# Antibody mutations against a GNAT family acetyltransferase

The target is an acetyltransferase (GNAT) family protein from Actinomycetes: MSHSIAEAYVNPTTAWPRVVMEDGEVVGFIMGNFDPEAHEEIFRSCIWRINVDADAQGHGVGRFAVLALADEARSRGFDRLTVVWEPGEDGPEEFFTHVGFEVIGETQYGEAIGALAL

The starting antibody Fv, numbered sequentially along each chain: VH: QVQLQQSGPRLVRPSQTLSLTCAISGDSITRIKASWSWIRQSPSRGLEWLGRTYYISGFRNDYAVSVKSRITVNPDTSRNQFTLQLNSVTPEDTALYYCARSLSSSRGFLGDALAYWGQGTLVTVSS VL: QSALTQPASVSGSPGQSITISCTGTSSDFVIFGAINWYQQHPDKAPKVLLYEVRKRPSGVSSRFSGSKSGNTASLTISGLQAEDQADYHCSSLGLNLVTVFGGGTKLTVL

Predicted structure:
């Protein structure tokens, strides 16, 4: 099974939206944000949105999407990629830590802040 | 707990601008991974999502194609609220208007499911 | 923009299971995986029942379950109860980041 990444639509902002293709079908979506001027560091190179088609879960789509975004972040000169998630049993913590993110803090709402070294 | 309180006029004349305000308590309009939407409901069209605003290193907006040329959603961080402006209204814009906030997602990415709703404002557009 | 298609009405008797369908195009569903379901009682705002096809927010009964096959999402209500009589709406986030709702389904409990 092969995966590829494609631009979801043209976006003139700091957003980097991409779809994940599997055998010619769209199976996922990721949106990164790259803003070196952002006041808060956690917004400078981050995952803003990631969705995987329910029928494609377990196919490595999420990991592929995150690593593609990480490659783009690295090519732009960022030294890490951040993400925020809600802690809990049904949350994505196992997924992000498996990809290589380490928890570096919490938001004021108790959400975990993860970072992936690039 | 998040509460959304709507305000604005009940009657608007055709060709005028419909303006509604949604005041937020128990949360911040800059809450990451959340989005803030306007939705309307009528017997003929059911639920219709109009647009959203959300914060990631600045505010961004998405708008429904059907109203894109007439709509503006304005966040206001100092008052912790967001407004709907819909220009050049016609009787077809008569509807019950809601504001809503998405889930912050238990999975740590943006949810688009609208979990917190304002009380609704019935707006009549009539000449 | 395409609308999501739901049956106008469904009915069932207490204790039965019923299923409500929501059909869209592949660009409405597959790309983003953001299919949501809402319950709406008369004169109330909608209440989210399911998000991301089958996930339940805290406080939503396990009697509500969701699935997706191809371009059709399904909401199943098991052990039907009188208070389940309501309108049910699906929504999805399309490729262009526009949210669309289905036309809604009126559930009657007989």
């Amino acid at each position: 099974m092969s995966h590829s990444i494609a631009e979801a639509y043209v976006n003139p902002t700091t957003a980097w939206p991409r779809v994940v293709m599997e055998d010619g079908e769209v199976v996922g979506f990721i949106m990164g944000n790259f803003d070196p001027e952002a006041h808060e560091e956690i917004f400078r190179s981050c995952i803003w949105r990631i969705n995987v088609d329910a029928d494609a879960q377990g196919h490595g789509v999420g990991r592929f999407a995150v690593l593609a975004l990480a490659d783009e972040a690295r090519s732009r000169g960022f030294d890490r990629l951040t993400v925020v998630w809600e802690p809990g049993e049904d949350g994505p913590e196992e997924f992000f830590t498996h990809v290589g993110f380490e928890v570096i803090g919490e938001t004021q709402y108790g959400e975990a802040i993860g970072a992936l070294a690039l | 707990q998040v509460q959304l309180q709507q305000s604005g006029p009940r009657l608007v004349r055709p060709s005028q601008t419909l303006s509604l305000t949604c005041a937020i308590s128990g949360d911040s309009i800059t809450r990451i991974k959340a989005s803030w939407s306007w939705i309307r409901q009528s017997p003929s069209r059911g639920l219709e999502w109009l647009g959203r605003t959300y914060y990631i290193s600045g505010f961004r907006n998405d708008y429904a194609v059907s109203v894109k040329s007439r709509i503006t959603v304005n966040p206001d961080t100092s008052r912790n609220q967001f407004t709907l402006q819909l220009n050049s209204v016609t009787p077809e814009d008569t509807a019950l208007y809601y504001c809503a906030r998405s889930l912050s997602s238990s999975r740590g990415f943006l949810g688009d499911a609208l979990a917190y709703w304002g009380q609704g404002t019935l707006v009549t557009v009539s000449s | 923009q395409s609308a999501l298609t739901q049956p106008a009405s469904v009915s069932g008797s207490p204790g039965q299971s019923i299923t409500i369908s929501c059909t869209g195009t592949s660009s409405d569903f597959v790309i983003f995986g953001a299919i949501n379901w809402y319950q709406q009682h008369p004169d109330k705002a909608p209440k989210v029942l399911l998000y991301e096809v089958r996930k339940r927010p805290s406080g939503v009964s396990s009697r509500f379950s969701g699935s997706k096959s191809g371009n059709t999402a399904s909401l199943t209500i098991s052990g039907l109860q009188a208070e389940d009589q309501a309108d049910y709406h699906c929504s999805s986030l399309g490729l262009n980041l526009v949210t669309v709702f289905g036309g809604g389904t009126k559930l009657t409990v007989l």

All structures and binding outcomes here are computed rather than measured.

## Heavy-chain CDR2 and the light-chain loops

Does heavy-chain R60S/light-chain F32V improve recognition of the target? No, predicted recognition is about the same. Ser60 gives up the arginine's hydrogen bonds to target Thr14 and Asn33. Val32 trades the phenylalanine's contacts with target Phe29 and Asn51 for packing against Val26, Gly28 and Asp53, so losses and gains may cancel. The starting design remains the template, the best design so far, on which each mutant is built.

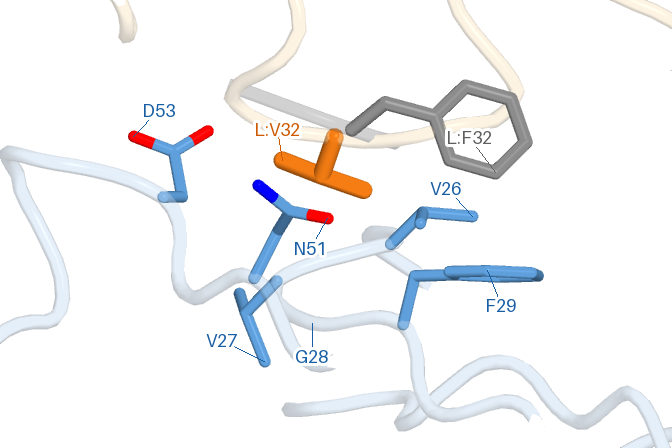
Light-chain F32V near target Val26, Phe29 and Asp53, with the old side chain gray, the new one orange and target residues blue. The close-ups each come from a single predicted structure, whose polar contacts are dashed; some don't hold up in repeat predictions, and the text doesn't count them.

Would heavy-chain S57L/light-chain L97T improve, impair or maintain binding? It is predicted to impair it. In the template, Ser57 hydrogen-bonds to target Asp35 and touches Phe43, while Leu97 rests against target Phe29. A leucine side chain cannot make that bond, and threonine offers less nonpolar surface. Either could matter, but the mutant cannot be placed reliably on the target.

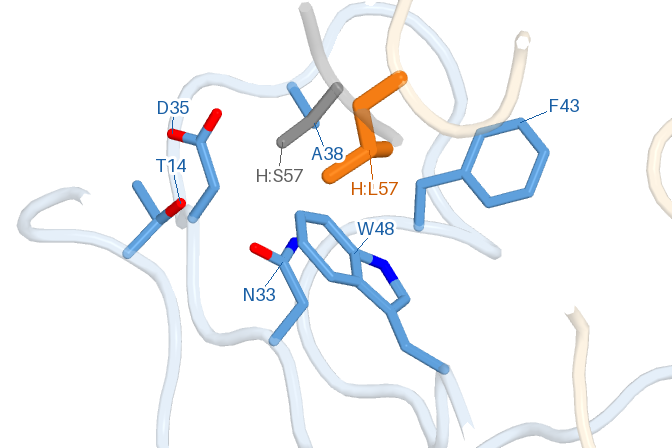
Heavy-chain S57L near target Asp35 and Phe43.

## Around heavy-chain CDR1 and CDR3

Does heavy-chain K33Y/G108Y compromise binding relative to the template? No, modelled binding roughly matches it. Tyr33 keeps the lysine's contact with target Val84, adds Trp48 and hydrogen-bonds to the Ile47 backbone. Tyr108 reaches target Ile50 and Asn51, where glycine did not. More contact need not mean a better design.

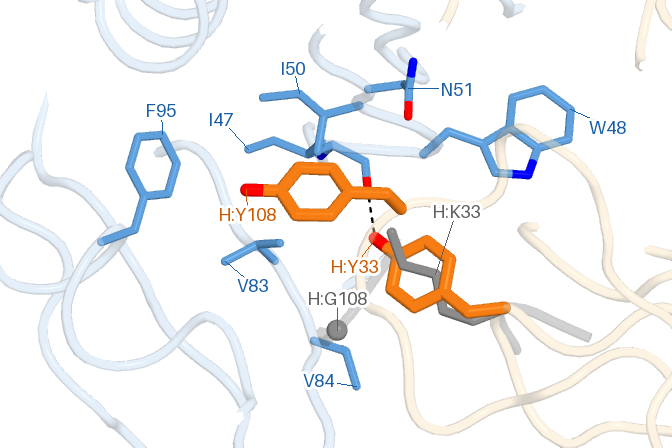
Heavy-chain K33Y/G108Y among target Ile47, Trp48, Ile50 and Val84.

Is heavy-chain S28E/S106K affinity-enhancing, affinity-reducing or neutral? It is neutral in the prediction. Glu28 turns a glancing contact with target Tyr109 into packing and a hydrogen bond, while Lys106, like the serine, only grazes target Glu86 and Pro92. The new bond may merely replace one with water.

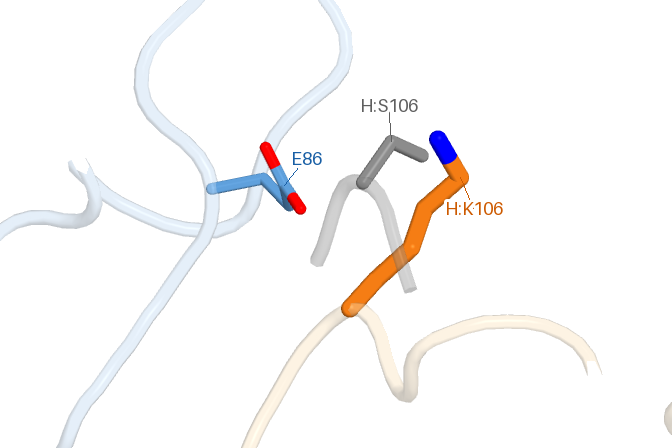
Heavy-chain S106K beside target Glu86.

Does heavy-chain I32M/light-chain V53L confer better recognition? No, computed recognition is essentially unaffected. Met32 covers target Phe43 and Val84 just as isoleucine does, suggesting that this nonpolar patch accepts either shape. Leu53 loses only a faint contact with target Ala54.

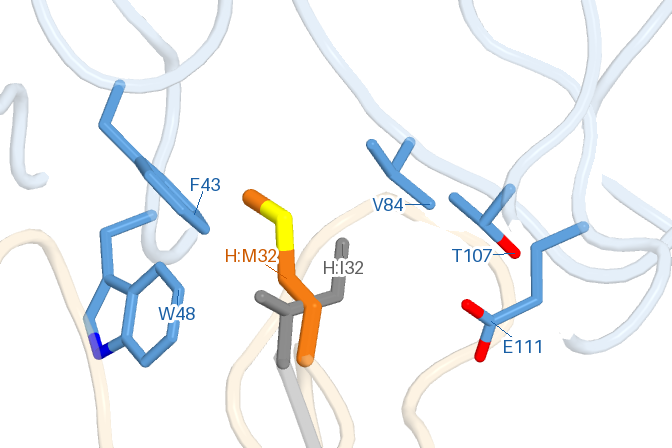
Heavy-chain I32M near target Phe43 and Val84.

What should heavy-chain R31L/R60T do to binding? It is expected to impair it, and no dependable bound structure emerges. The template's Arg31 lies against target Tyr109 and forms a salt bridge with Glu111, and its Arg60 hydrogen-bonds to target Thr14 and Asn33. An earlier mutant tolerates losing Arg60, so the cost may come from removing both arginines or from these particular replacements.

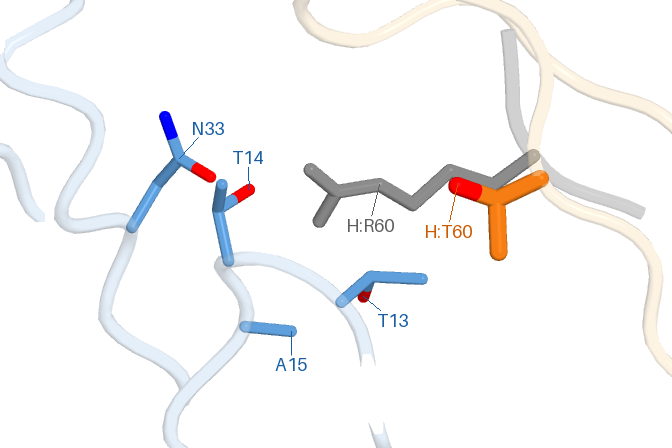
Heavy-chain R60T near target Thr14 and Asn33.

Does heavy-chain R31V/G108W weaken binding? No, it is predicted to match the template. Val31 keeps target Tyr109 but loses the Glu111 salt bridge, and Trp108 adds packing against target Arg49 and Ile50. Heavy-chain Lys33 also gains a salt bridge with target Glu86. Arg31 thus seems replaceable, at least when other contacts appear.

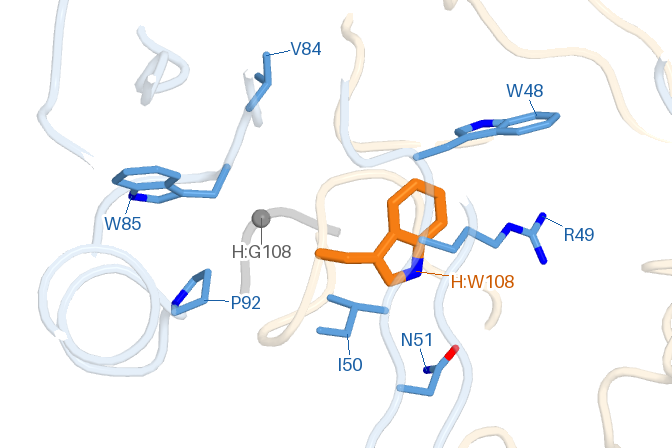
Heavy-chain G108W near target Arg49 and Ile50.

How would you classify the effect of heavy-chain I56A/F109Y on affinity? It is computed to be neutral. Ala56 retains target Phe43 but lets go of Trp48. The new heavy-chain tyrosine leaves the phenylalanine's partner, target Ile50, to settle among Phe43, Trp48 and Val84 and hydrogen-bond to the Ile42 backbone. It may make up for the trimmed isoleucine.

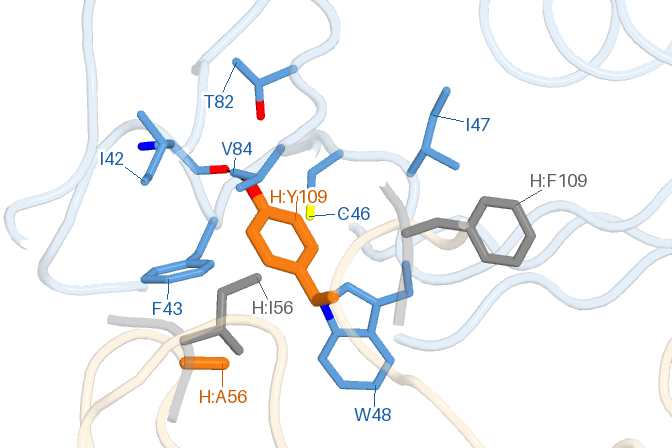
Heavy-chain I56A/F109Y near target Ile42, Phe43 and Trp48, with the template overlaid on the new pose.

Does heavy-chain R107E/light-chain R54I improve recognition? No, predicted recognition holds level, although the antibody shifts on the target. Glu107 keeps the arginine's contact with target Pro92 and adds Ile50 and Phe96, while Ile54 drops a marginal contact with target Ala54. Position 107 has uncharged partners, which may explain why reversing its charge is tolerated.

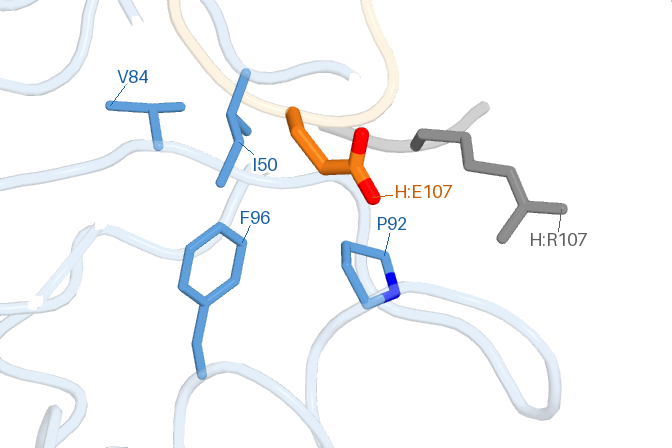
Heavy-chain R107E near target Ile50, Pro92 and Phe96, with the template overlaid on the new pose.

## Across the heavy-chain loops

Would you expect heavy-chain R31I/S57V to improve, impair or maintain binding? Predicted binding is severely impaired, with no trustworthy placement of the antibody. The mutations remove the groups that bond Arg31 to target Glu111 and Ser57 to target Asp35. Since valine is tolerated at 31 in another mutant, suspicion leans toward the branched side chain at 57, though neither mutation is tested alone.

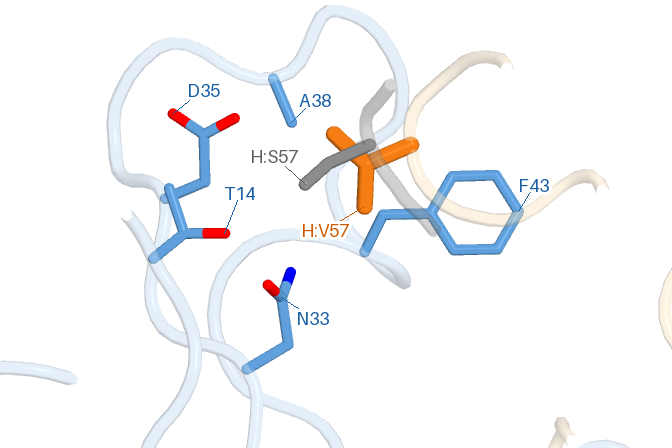
Heavy-chain S57V near target Asp35, Ala38 and Phe43.

Does heavy-chain D27K/R107H compromise binding? No, the modelled result resembles the template's. Lys27 loses a fleeting contact with target Tyr109. His107 reaches beyond target Pro92 to Ile50 and Phe96, as glutamate does, again suggesting a permissive position.

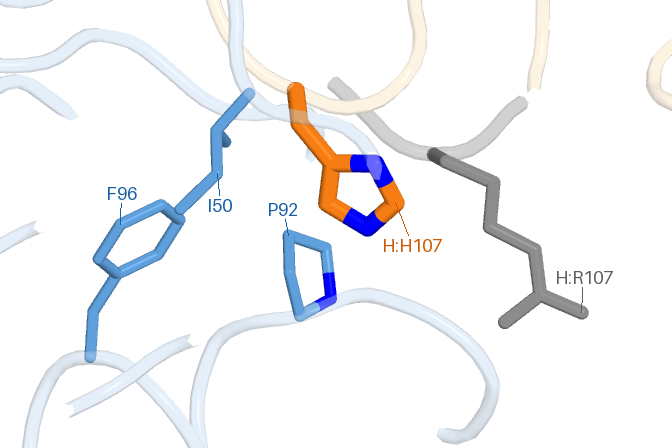
Heavy-chain R107H near target Ile50, Pro92 and Phe96, with the template overlaid on the new pose.

Does heavy-chain D27R/S105D count as affinity-enhancing, affinity-reducing or neutral? The prediction is neutral. Asp105 forms a salt bridge with target Arg49, whereas serine only brushes Glu86. However, Arg27 finds no stable partner and heavy-chain Ser57 loses its bond to target Asp35, perhaps offsetting the gain. The template is still the starting design.

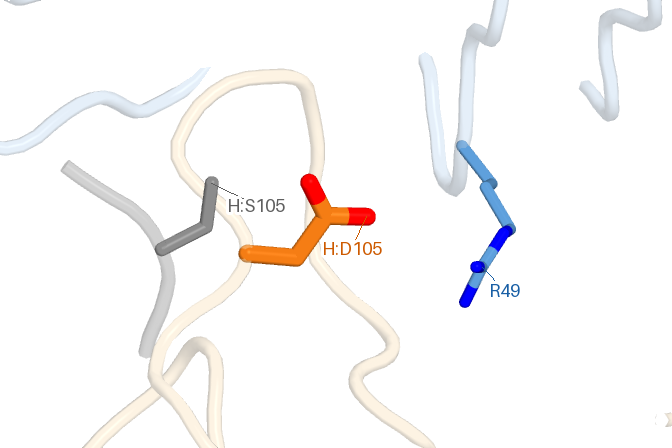
Heavy-chain S105D beside target Arg49.

Does heavy-chain I56Q/S57Y confer improved recognition? No, predicted recognition worsens, and the bound arrangement is uncertain. Polar glutamine replaces an isoleucine nestled against target Phe43 and Trp48, and bulky tyrosine replaces the serine beside target Asp35. Leucine, valine and tyrosine at 57 all occur in poorer mutants, which suggests limited room there, although each comes with a second mutation.

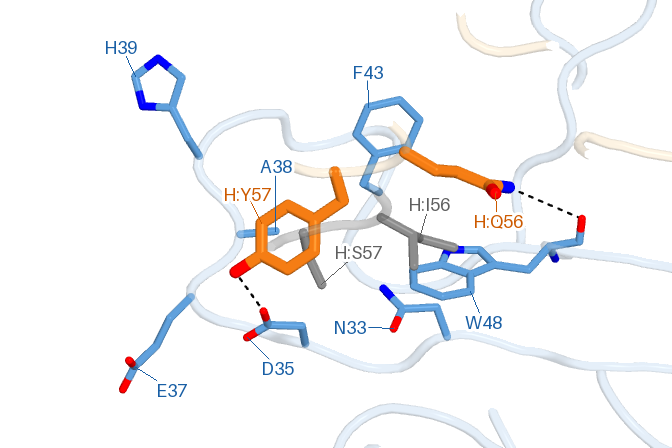
Heavy-chain I56Q/S57Y near target Asp35, Phe43 and Trp48.

## Light-chain CDR1 and the target's acidic residues

What is your estimate for heavy-chain S106D/light-chain G33L? It is predicted to improve binding. Gly33 scarcely reaches target Val52, but Leu33 lies along the target strand at Val27, Gly28 and Phe29 and also meets Asp53. Elsewhere, light-chain Leu95 gains target Phe29, and heavy-chain Gly108 makes a backbone hydrogen bond with target Val84. Asp106 remains as peripheral as the serine, so the leucine is the likelier contributor, though this pairing cannot prove it. The mutant becomes the template.

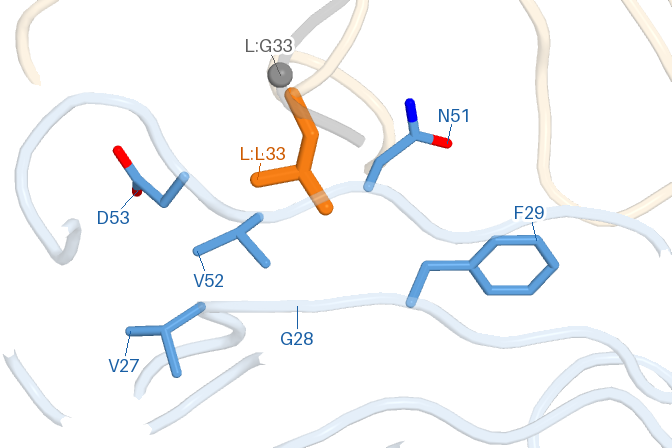
Light-chain G33L near target Val27, Gly28, Phe29 and Asp53.

Does heavy-chain K33R/G58R compromise binding relative to this new template? No, it is a computed improvement. Lys33 already pairs with target Glu86 here, but arginine's broader charged group bridges both Glu86 and Glu111. Arg58 forms a salt bridge with target Asp35, where glycine has no lasting contact. Matching these acidic residues plausibly outweighs the losses, which include the bond from heavy-chain Ser57 to target Asp35 and the packing of heavy-chain Tyr55 against target Phe43. Both mutations are carried forward.

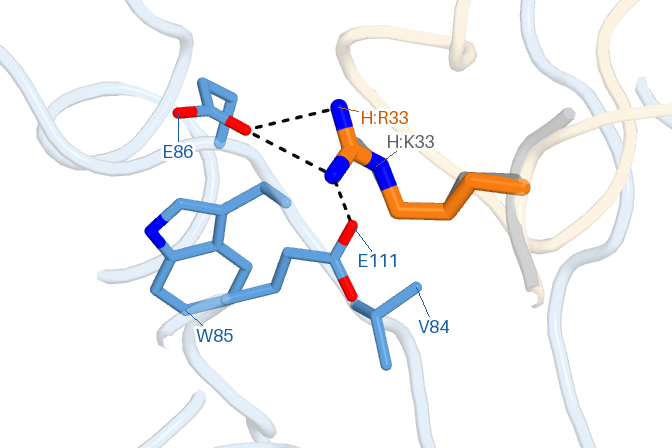
Heavy-chain K33R near target Val84, Glu86 and Glu111.

How should heavy-chain S57G/light-chain F29I be classified? It is affinity-enhancing in the model, and becomes the template. Both positions actually lose contact: Gly57 only skims target Phe43, and Ile29 gives up the phenylalanine's hold on target Val26. Those losses do not explain the gain. Nearby, however, heavy-chain Tyr54 gains a hydrogen bond to target Trp48, and heavy-chain Tyr55 returns to target Phe43. With Arg58 now engaging target Asp35, the serine may be dispensable, and glycine may let the loop settle.

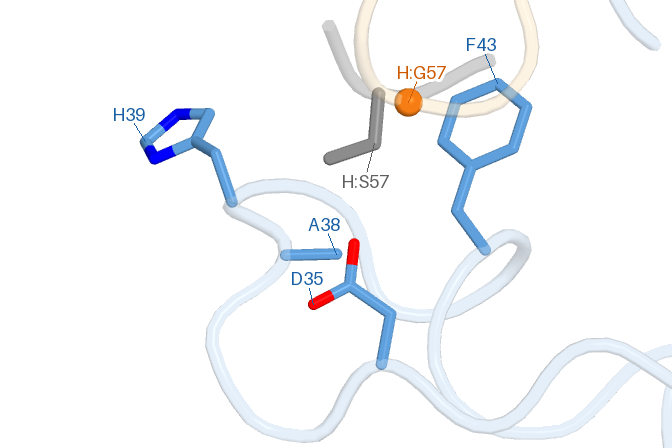
Heavy-chain S57G near target Asp35 and Phe43.

## The whole interface

The best design combines heavy-chain K33R/S57G/G58R/S106D with light-chain F29I/G33L. Its interface is confidently modelled, and it is predicted to bind far better than the start.

Its sequence: VH: QVQLQQSGPRLVRPSQTLSLTCAISGDSITRIRASWSWIRQSPSRGLEWLGRTYYIGRFRNDYAVSVKSRITVNPDTSRNQFTLQLNSVTPEDTALYYCARSLSSDRGFLGDALAYWGQGTLVTVSS VL: QSALTQPASVSGSPGQSITISCTGTSSDIVIFLAINWYQQHPDKAPKVLLYEVRKRPSGVSSRFSGSKSGNTASLTISGLQAEDQADYHCSSLGLNLVTVFGGGTKLTVL

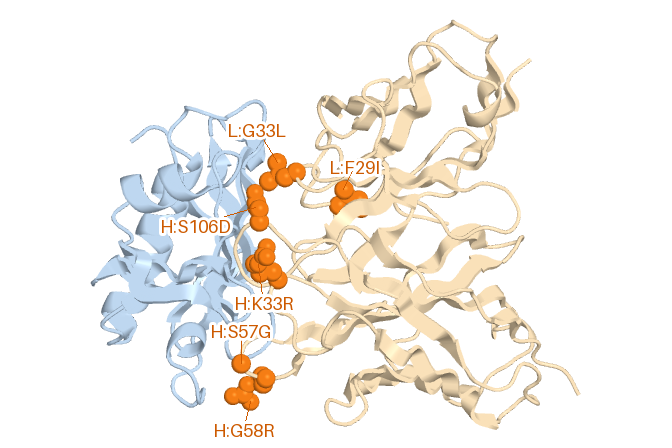
The final complex, with the target pale blue, the antibody pale orange and side chains that differ from the start as orange spheres.

So what does this target want from a binder? The predictions favor positive side chains facing its acidic residues: heavy-chain Arg31 at target Glu111, Arg33 at Glu86 and Glu111, and Arg58 at Asp35, with light-chain Lys68 at target Asp53. They also favor nonpolar and aromatic cover over target Phe43, Trp48 and Val84, supplied by heavy-chain Ile32, Tyr54, Tyr55, Ile56 and Phe109. Aliphatic light-chain residues, notably Ile31, Leu33 and Leu95, suit the target strand around Gly28 and Phe29.

The predictions argue for keeping heavy-chain position 57 small and against removing heavy-chain Arg31 and Arg60 together. Mutants with large rings at heavy-chain 108 or a different charge at 107 show no clear gain. Because every mutation comes paired with another, these preferences for individual positions remain inferences.